# Mutating a nanobody against a death-on-curing toxin

The target was a type II toxin-antitoxin system death-on-curing family toxin from Bacteroidota.

Target sequence: MFGEPLYPEVYQKAGLYMYNVVCNHIFQDGNKRTGLQAALIFLLLNNYKFIASVNDDLLIQFTLDVASGQHSLESVQEWFKANIQPL

Starting nanobody sequence: EVQLLESGGGEVQPGGSLRLSCAASGFTFPSYSMSWYRQAPGKQREWVSTIYSNGQTYYAESVKGRFTISRDNAKNTLYLQMSSLRAEDTAVYYCATYLRDRDGKKLEGDNYWGQGTLVTVKP

Structure prediction before any mutation:
Amino acid sequence: MFGEPLYPEVYQKAGLYMYNVVCNHIFQDGNKRTGLQAALIFLLLNNYKFIASVNDDLLIQFTLDVASGQHSLESVQEWFKANIQPL
Amino acid sequence: EVQLLESGGGEVQPGGSLRLSCAASGFTFPSYSMSWYRQAPGKQREWVSTIYSNGQTYYAESVKGRFTISRDNAKNTLYLQMSSLRAEDTAVYYCATYLRDRDGKKLEGDNYWGQGTLVTVKP
């Protein structure tokens, strides 16, 4: 259908995918892990990786913060913008 | 054990400024994100801002440009500098953190909240 891409940038899409999976509770079992994994796969397919200061503990904490309502969609997208770089 | 103690709330005129503090204890403060939430009378609690262990900061759209979150890891203290305050900023402000189970027995952690500090912006 027409009008789909409201968010053209890679960081915007990654944030959207993660936010929707983690926050909308469509798949309640493991939705936090699924949302992070979906975003990671999307980034790799688009030739992006996280910057060096993003270690596993930060990633897990960010995912849990999103799941607990600490971020808006926009702030999740800003997080990705600040924390990814081209491969 | 885990304690979060907010202070610095008060009454202020529109356009004024306040600085909130949150003294934290009972956990490894530098390793965890810290957040501010607020709850106005009769409303749901809403997220305000988060600061991560690497120093990155994020804000709700309604406060972006007016509020600044910061932390002092040497003092185990979280701050919220509020400026250009408006009547709609009137709320009880809470600091919060989410501490996960790191031994692997659970995939979940627990939210911890302070008692809150009241900010009143006069009409």

All the structures and effects here came from computation, and none was measured by experiment.

## 1. Y52L/N54D

Let's begin in the binder's CDR2, numbering sequentially along each chain. Y52L/N54D swapped an aromatic ring for a branched hydrocarbon and an amide for an acid. The starting design had no reliable placement on the toxin, so what the old residues touched was unknown. Predicted binding was weaker, and the placement remained uncertain.

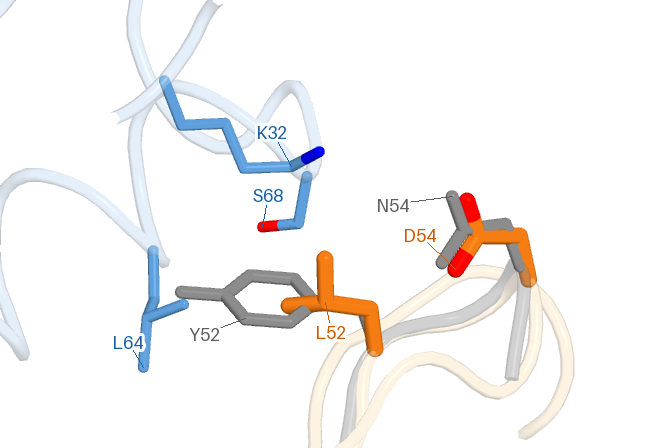
Y52L/N54D, with the old binder laid onto the new pose: old side chains gray, new ones orange, and target K32, L64 and S68 blue. In every panel, a dashed line is a polar contact in that particular model; a bond that most other predictions lack is treated as absent in the text.

## 2. Y52L/N54F

Again from the starting design, Y52L/N54F paired the same leucine with a large hydrophobic ring at position 54. Predicted binding weakened, with no trustworthy contacts to interpret. The shared Y52L was a natural suspect, although neither candidate isolated it.

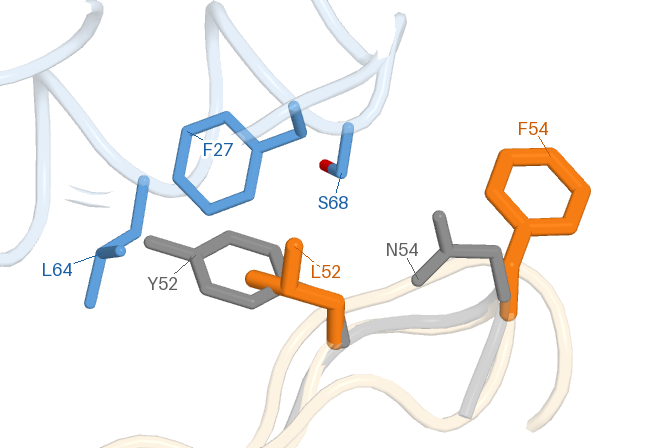
Y52L/N54F near target F27, L64 and S68, with the old binder overlaid on the new pose.

## 3. Y58A/Y98T

Y58A/Y98T shrank two binder tyrosines of unknown contacts, one in CDR2 and one in CDR3. Predicted binding was about the same, and the starting design stayed. Binder T98 hydrogen-bonded to target Q61, while binder A58 only grazed target H71. A gain at one site might have offset a loss at the other, but the pair couldn't tell us.

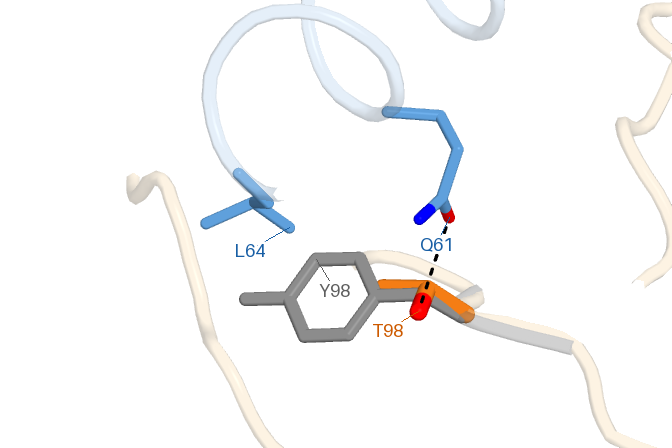
Y98T beside target Q61 and L64, with the old binder overlaid on the new pose.

## 4. Y52F

What about removing just a hydroxyl? Y52F kept the binder's ring but took away its hydrogen-bonding tip. The result was weaker predicted binding. No dependable pose emerged, but this single mutation suggested that the hydroxyl itself was useful.

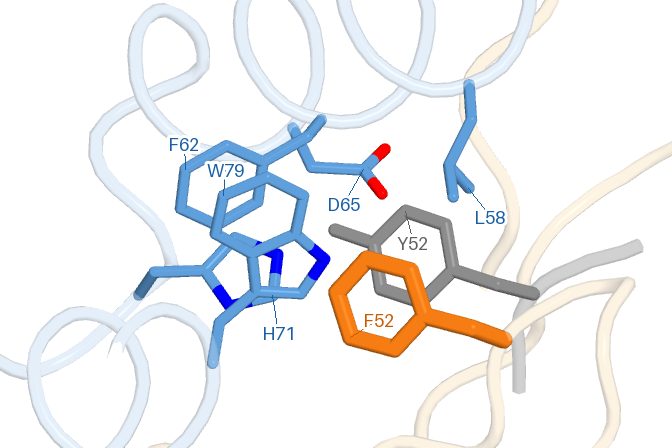
Y52F among target L58, F62, D65, H71 and W79.

## 5. Y52F/L107F

Y52F/L107F combined that phenylalanine with another, replacing a leucine in the binder's CDR3. This candidate was predicted to bind more weakly than the starting design. With its placement unresolved and Y52F present, the effect of L107F remained open.

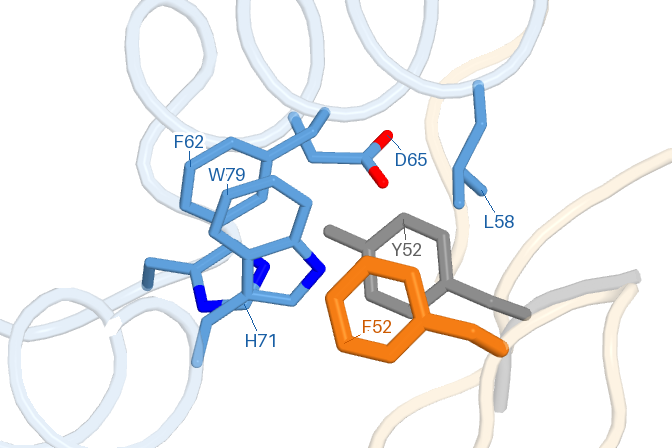
Y52F in the double mutant, with target L58, F62, D65, H71 and W79.

## 6. M34S/Y52L

M34S/Y52L joined the leucine at binder position 52 with a small polar residue in CDR1. Predicted binding came out weaker, and there were no reliable contacts to explain it. Position 34 usually faces a nanobody's core, so serine may have loosened the fold, though Y52L could equally have been responsible.

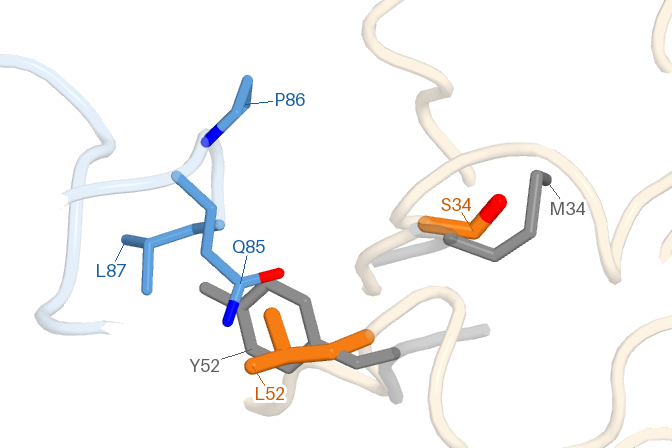
M34S/Y52L near target Q85, P86 and L87, with the old binder overlaid on the new pose.

## 7. Y52M/Y58K

Y52M/Y58K exchanged two of the binder's CDR2 rings for flexible chains, one hydrophobic and one positively charged. Binding was predicted to be weaker than for the starting design. The complex was too uncertain to blame either mutation.

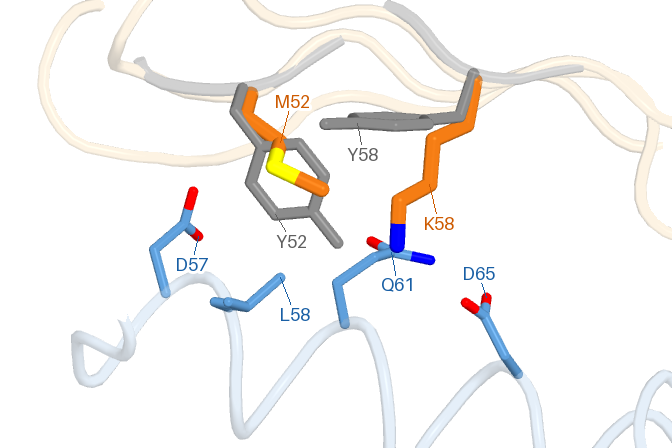
Y52M/Y58K near target D57, L58, Q61 and D65, with the old binder overlaid on the new pose.

## 8. Y52F/N54Q

Y52F/N54Q removed the hydroxyl at binder position 52 and lengthened the nearby amide by one carbon. Predicted binding was weaker, leaving the starting design as the best design so far. The pose was doubtful, but glutamine evidently did not make up for Y52F.

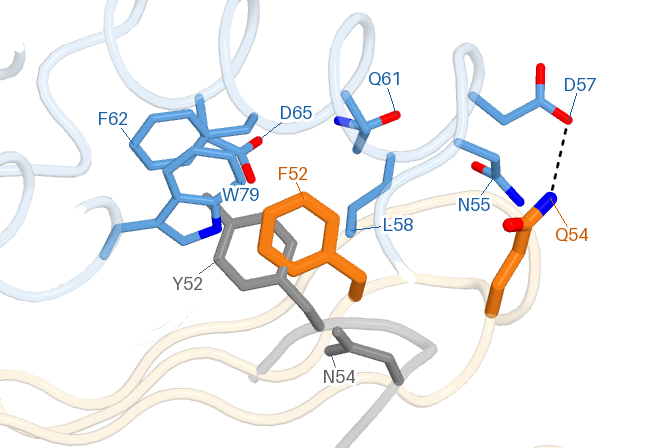
Y52F/N54Q with target residues including N55, L58, F62, D65 and W79.

## 9. Y98V

Y98V replaced a bulky tyrosine in the binder's CDR3, its contacts unknown, with a compact hydrophobic residue. Predicted binding was stronger, and this became the best design so far.

Binder V98 rested against target L64, while its backbone hydrogen-bonded to Q61 on the same target helix. Valine probably fitted against that helix where tyrosine was too large. The similarly shaped threonine had brought no net gain, but it was more polar and had come with Y58A.

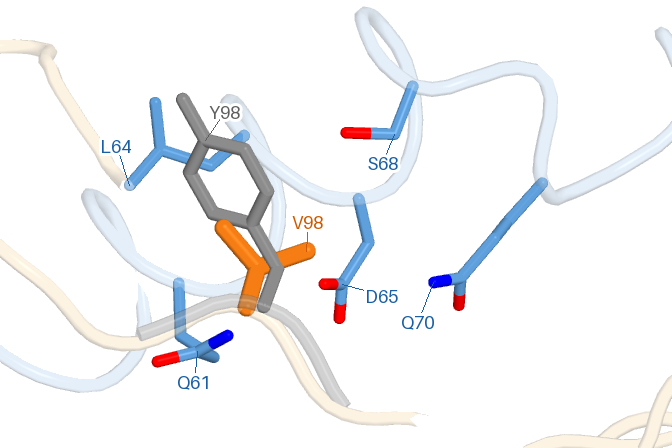
Y98V with target Q61, L64, D65, S68 and Q70.

## 10. S33H

With V98 in place, S33H put an imidazole ring into the binder's CDR1, where serine had hydrogen-bonded to target Q61 and D65. Predicted binding was far weaker, and the binder could no longer be placed reliably. Those target residues lay one helical turn apart, and the likely reading was that serine bridged them in a space too tight for histidine.

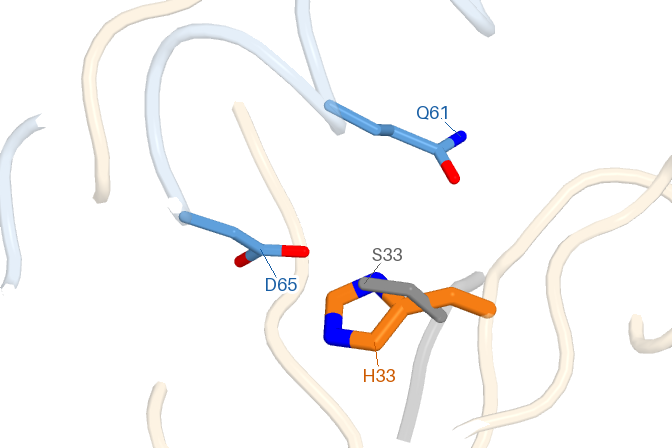
S33H beside target Q61 and D65.

## 11. Y52I

Y52I introduced a branched aliphatic side chain. In the best design so far, binder Y52 lay against target L58, F62, D65 and H71, and hydrogen-bonded to D65 and H71. The mutation made predicted binding much weaker and left no convincing pose. Isoleucine offered neither a flat ring nor a hydroxyl, and this partly hydrophobic, partly polar site appeared to need both.

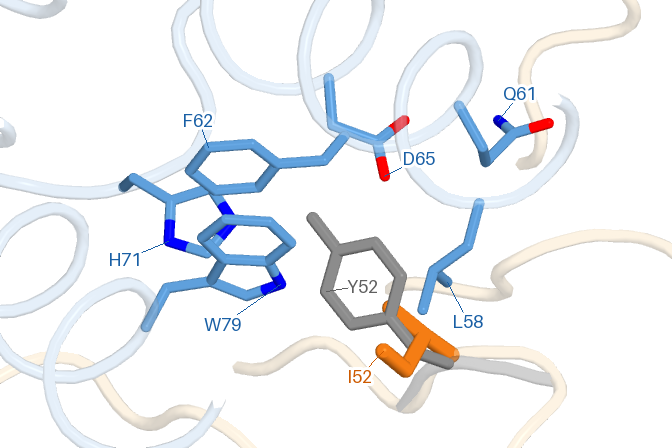
Y52I laid onto the earlier design's pose, among target L58, Q61, F62, D65, H71 and W79.

## 12. T50H

T50H enlarged a binder CDR2 residue that had only brushed target Q70. This candidate was predicted to bind more strongly and was carried forward.

Binder H50 both packed against and hydrogen-bonded to target D65 and Q70, so its longer polar reach plausibly helped. Nearby, binder Y52 traded packing on target D65 for W79, and binder Y58 gained contact with target S75.

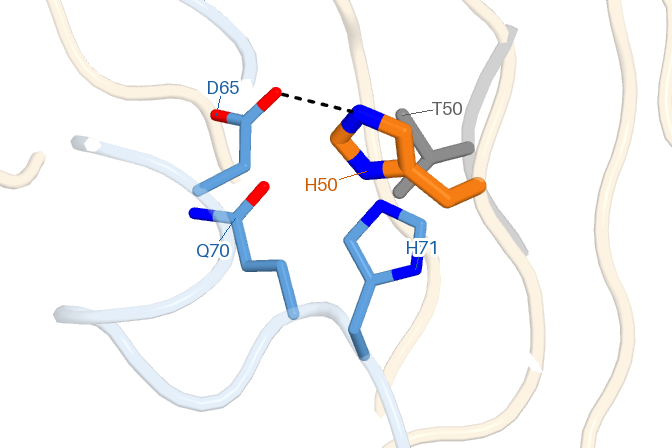
T50H beside target D65, Q70 and H71.

## 13. H50T/K105L

H50T/K105L returned threonine to binder position 50, giving up histidine's contacts with target D65 and Q70, and replaced a CDR3 lysine that scarcely reached target R33. Predicted binding strengthened, making this the best design so far.

Binder T50 hydrogen-bonded to the backbone of target Q70, and the backbone of binder L105 bonded to target R33. Binder Y52 shifted its packing from target W79 to Q61 and D65, while binder R100 settled against target D57. Only K105L separated this candidate from candidate 9, so the gain over that design belonged to leucine. Perhaps it helped to remove a positive charge near the target's arginine.

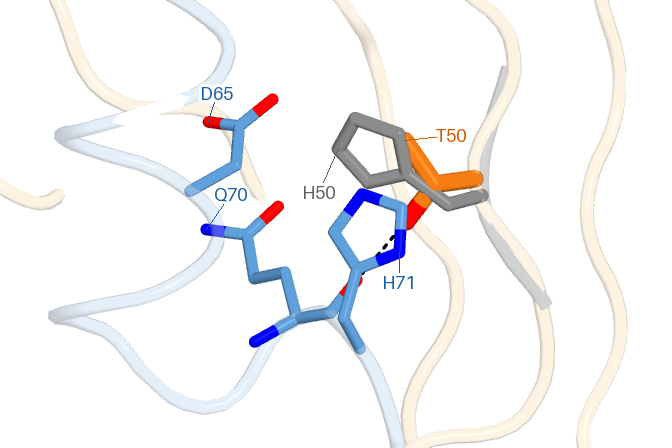
H50T beside target D65, Q70 and H71.

## 14. Y52R

Y52R offered a positive charge near target D65. The binder's tyrosine had been touching target L58, Q61, F62 and D65, with hydrogen bonds to D65 and H71. Predicted binding became far weaker, and no credible arrangement was found. Any attraction to the aspartate apparently could not replace a rigid ring with a well-placed hydroxyl.

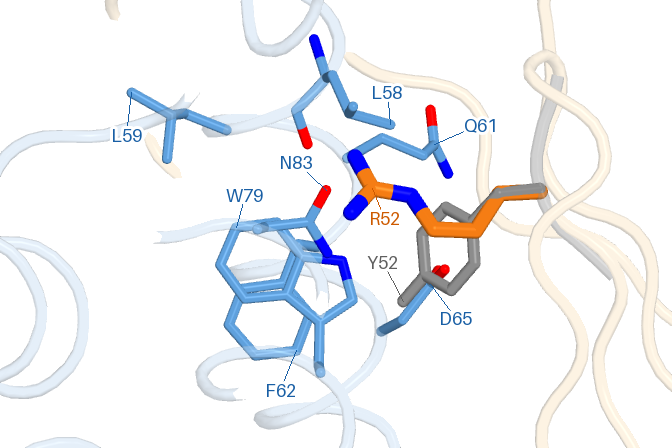
Y52R laid onto the earlier design's pose, with target residues including L58, F62, D65 and W79.

## 15. K106R

K106R kept the positive charge of a binder CDR3 residue that made only glancing contact with target R33. Predicted binding was essentially unchanged, so lysine stayed. The arginine also just skimmed R33, as one might expect at the interface's edge. Binder R100 lost its packing against target Q61 without evident cost.

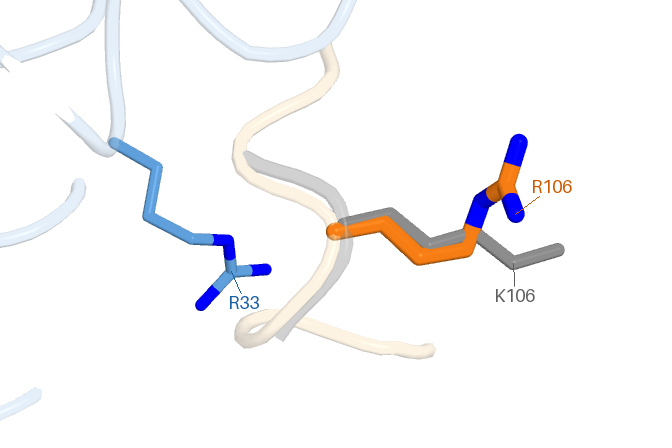
K106R near target R33.

## 16. S35L/G104Y

S35L/G104Y enlarged two small binder residues. S35 in CDR1 had nestled against target Q70 and hydrogen-bonded to it, while G104 in CDR3 hardly met target I60. Predicted binding was much weaker.

The binder shifted on the toxin. Its Y104 packed against target D56 and I60, but its L35 only grazed Q61 and D65. Binder S33 exchanged its bonds to target Q61 and D65 for bonds to D57, and binder Y37 lost its bond to the backbone of target S68. Added bulk probably displaced the polar contacts, though either mutation could have done it.

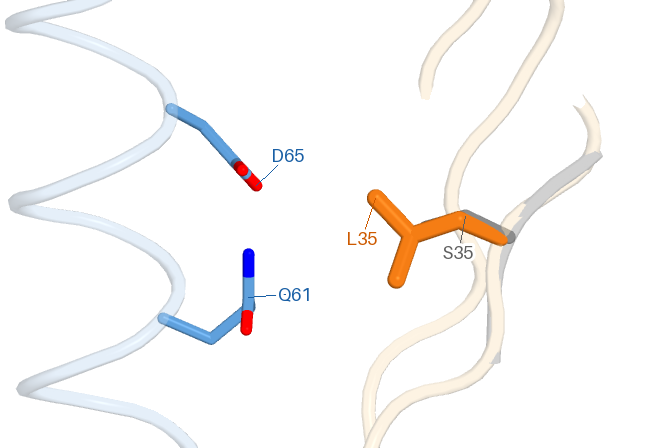
S35L near target Q61 and D65, with the old binder overlaid on the new pose.

## 17. V98S

V98S put a small polar group where the binder's valine had leaned on target L64 and bonded through its backbone to Q61. The candidate was predicted to bind far more weakly, so valine stayed.

Serine kept that backbone bond and even added a hydrogen bond to target Q70, but the L64 packing disappeared. So did binder R100's salt bridge to target D57 and binder Y58's contact with target S75. A new hydrogen bond was apparently poor compensation for a snug hydrophobic fit.

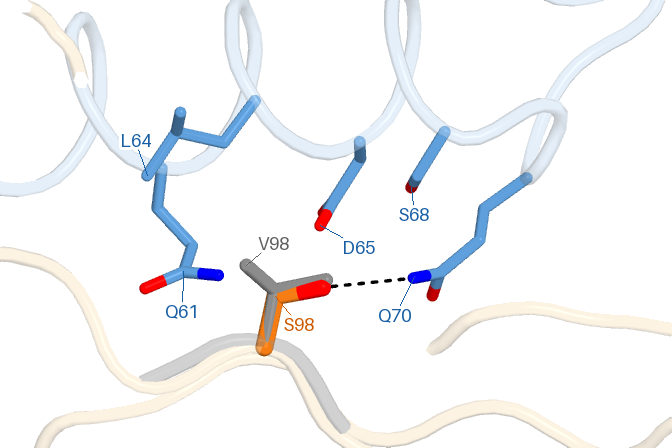
V98S with target Q61, L64, D65, S68 and Q70.

## 18. T50S/Y58W

T50S/Y58W trimmed one binder CDR2 residue and enlarged another. T50 had bonded to the backbone of target Q70, and Y58 had lain across target H71, S75, E78 and W79. Predicted binding was stronger, and both mutations were kept.

Binder W58 covered target H71, E78, W79 and A82, while binder S50 hydrogen-bonded to target Q70. Binder Y37 switched its bond from target S68 to Q70, and binder N54 gained contacts with target S53 and L58. In exchange, binder S35 lost its packing on Q70, and binder W47 its bond to that residue's backbone. The broader ring may have covered the target helix better, but neither mutation was tested alone.

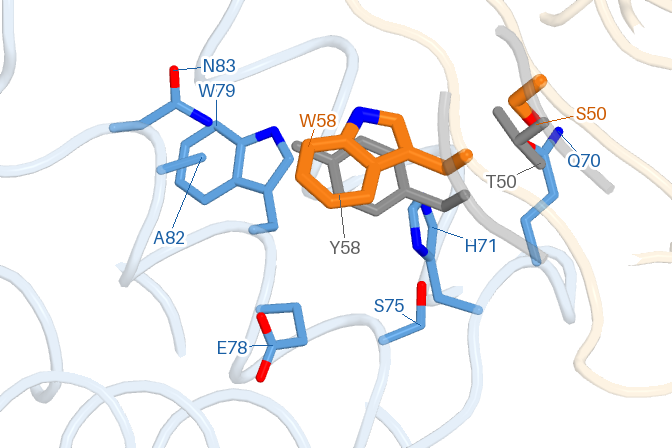
T50S/Y58W with target residues including Q70, H71, E78, W79 and A82.

## What this target wanted from a binder

Candidate 18 was the best overall. It carried T50S/Y58W/Y98V/K105L, with a confidently modelled interface and far stronger predicted binding than the starting design.

Final sequence: EVQLLESGGGEVQPGGSLRLSCAASGFTFPSYSMSWYRQAPGKQREWVSSIYSNGQTWYAESVKGRFTISRDNAKNTLYLQMSSLRAEDTAVYYCATVLRDRDGLKLEGDNYWGQGTLVTVKP

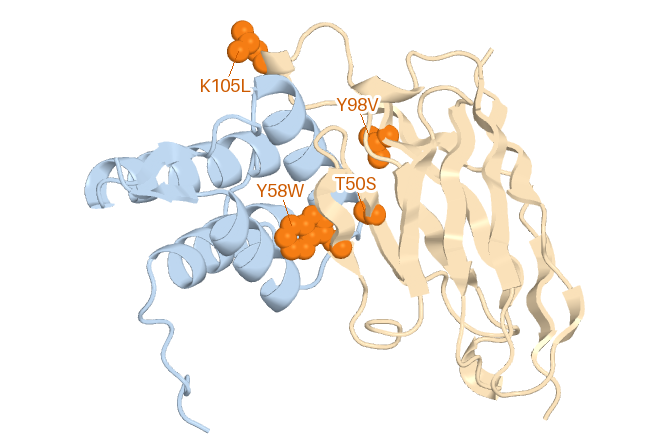
The final complex, with the target pale blue, the binder pale orange and side chains that differ from the start as orange spheres.

So what did the predictions favor? Along the target helix bearing Q61, L64 and D65, they favored a small hydrogen-bonding serine at binder position 33, tyrosine with both ring and hydroxyl at 52, and a compact hydrophobic valine at 98. Binder R100 lay along the same helix and formed a salt bridge with target D57.

Around target Q70, the favored design placed hydrogen-bonding side chains at binder positions 35, 37 and 50, with binder W47 packed alongside. Position 50 accommodated serine, threonine or histidine. A broad aromatic at binder position 58 covered the patch around target W79. Near target R33, leucine was preferred to lysine at binder position 105, and binder L107 supplied packing.

The predictions argued against replacing binder Y52, putting a ring at 33, adding bulk at 35 and 104 together, or giving up the hydrophobic contact at 98 for a hydrogen bond.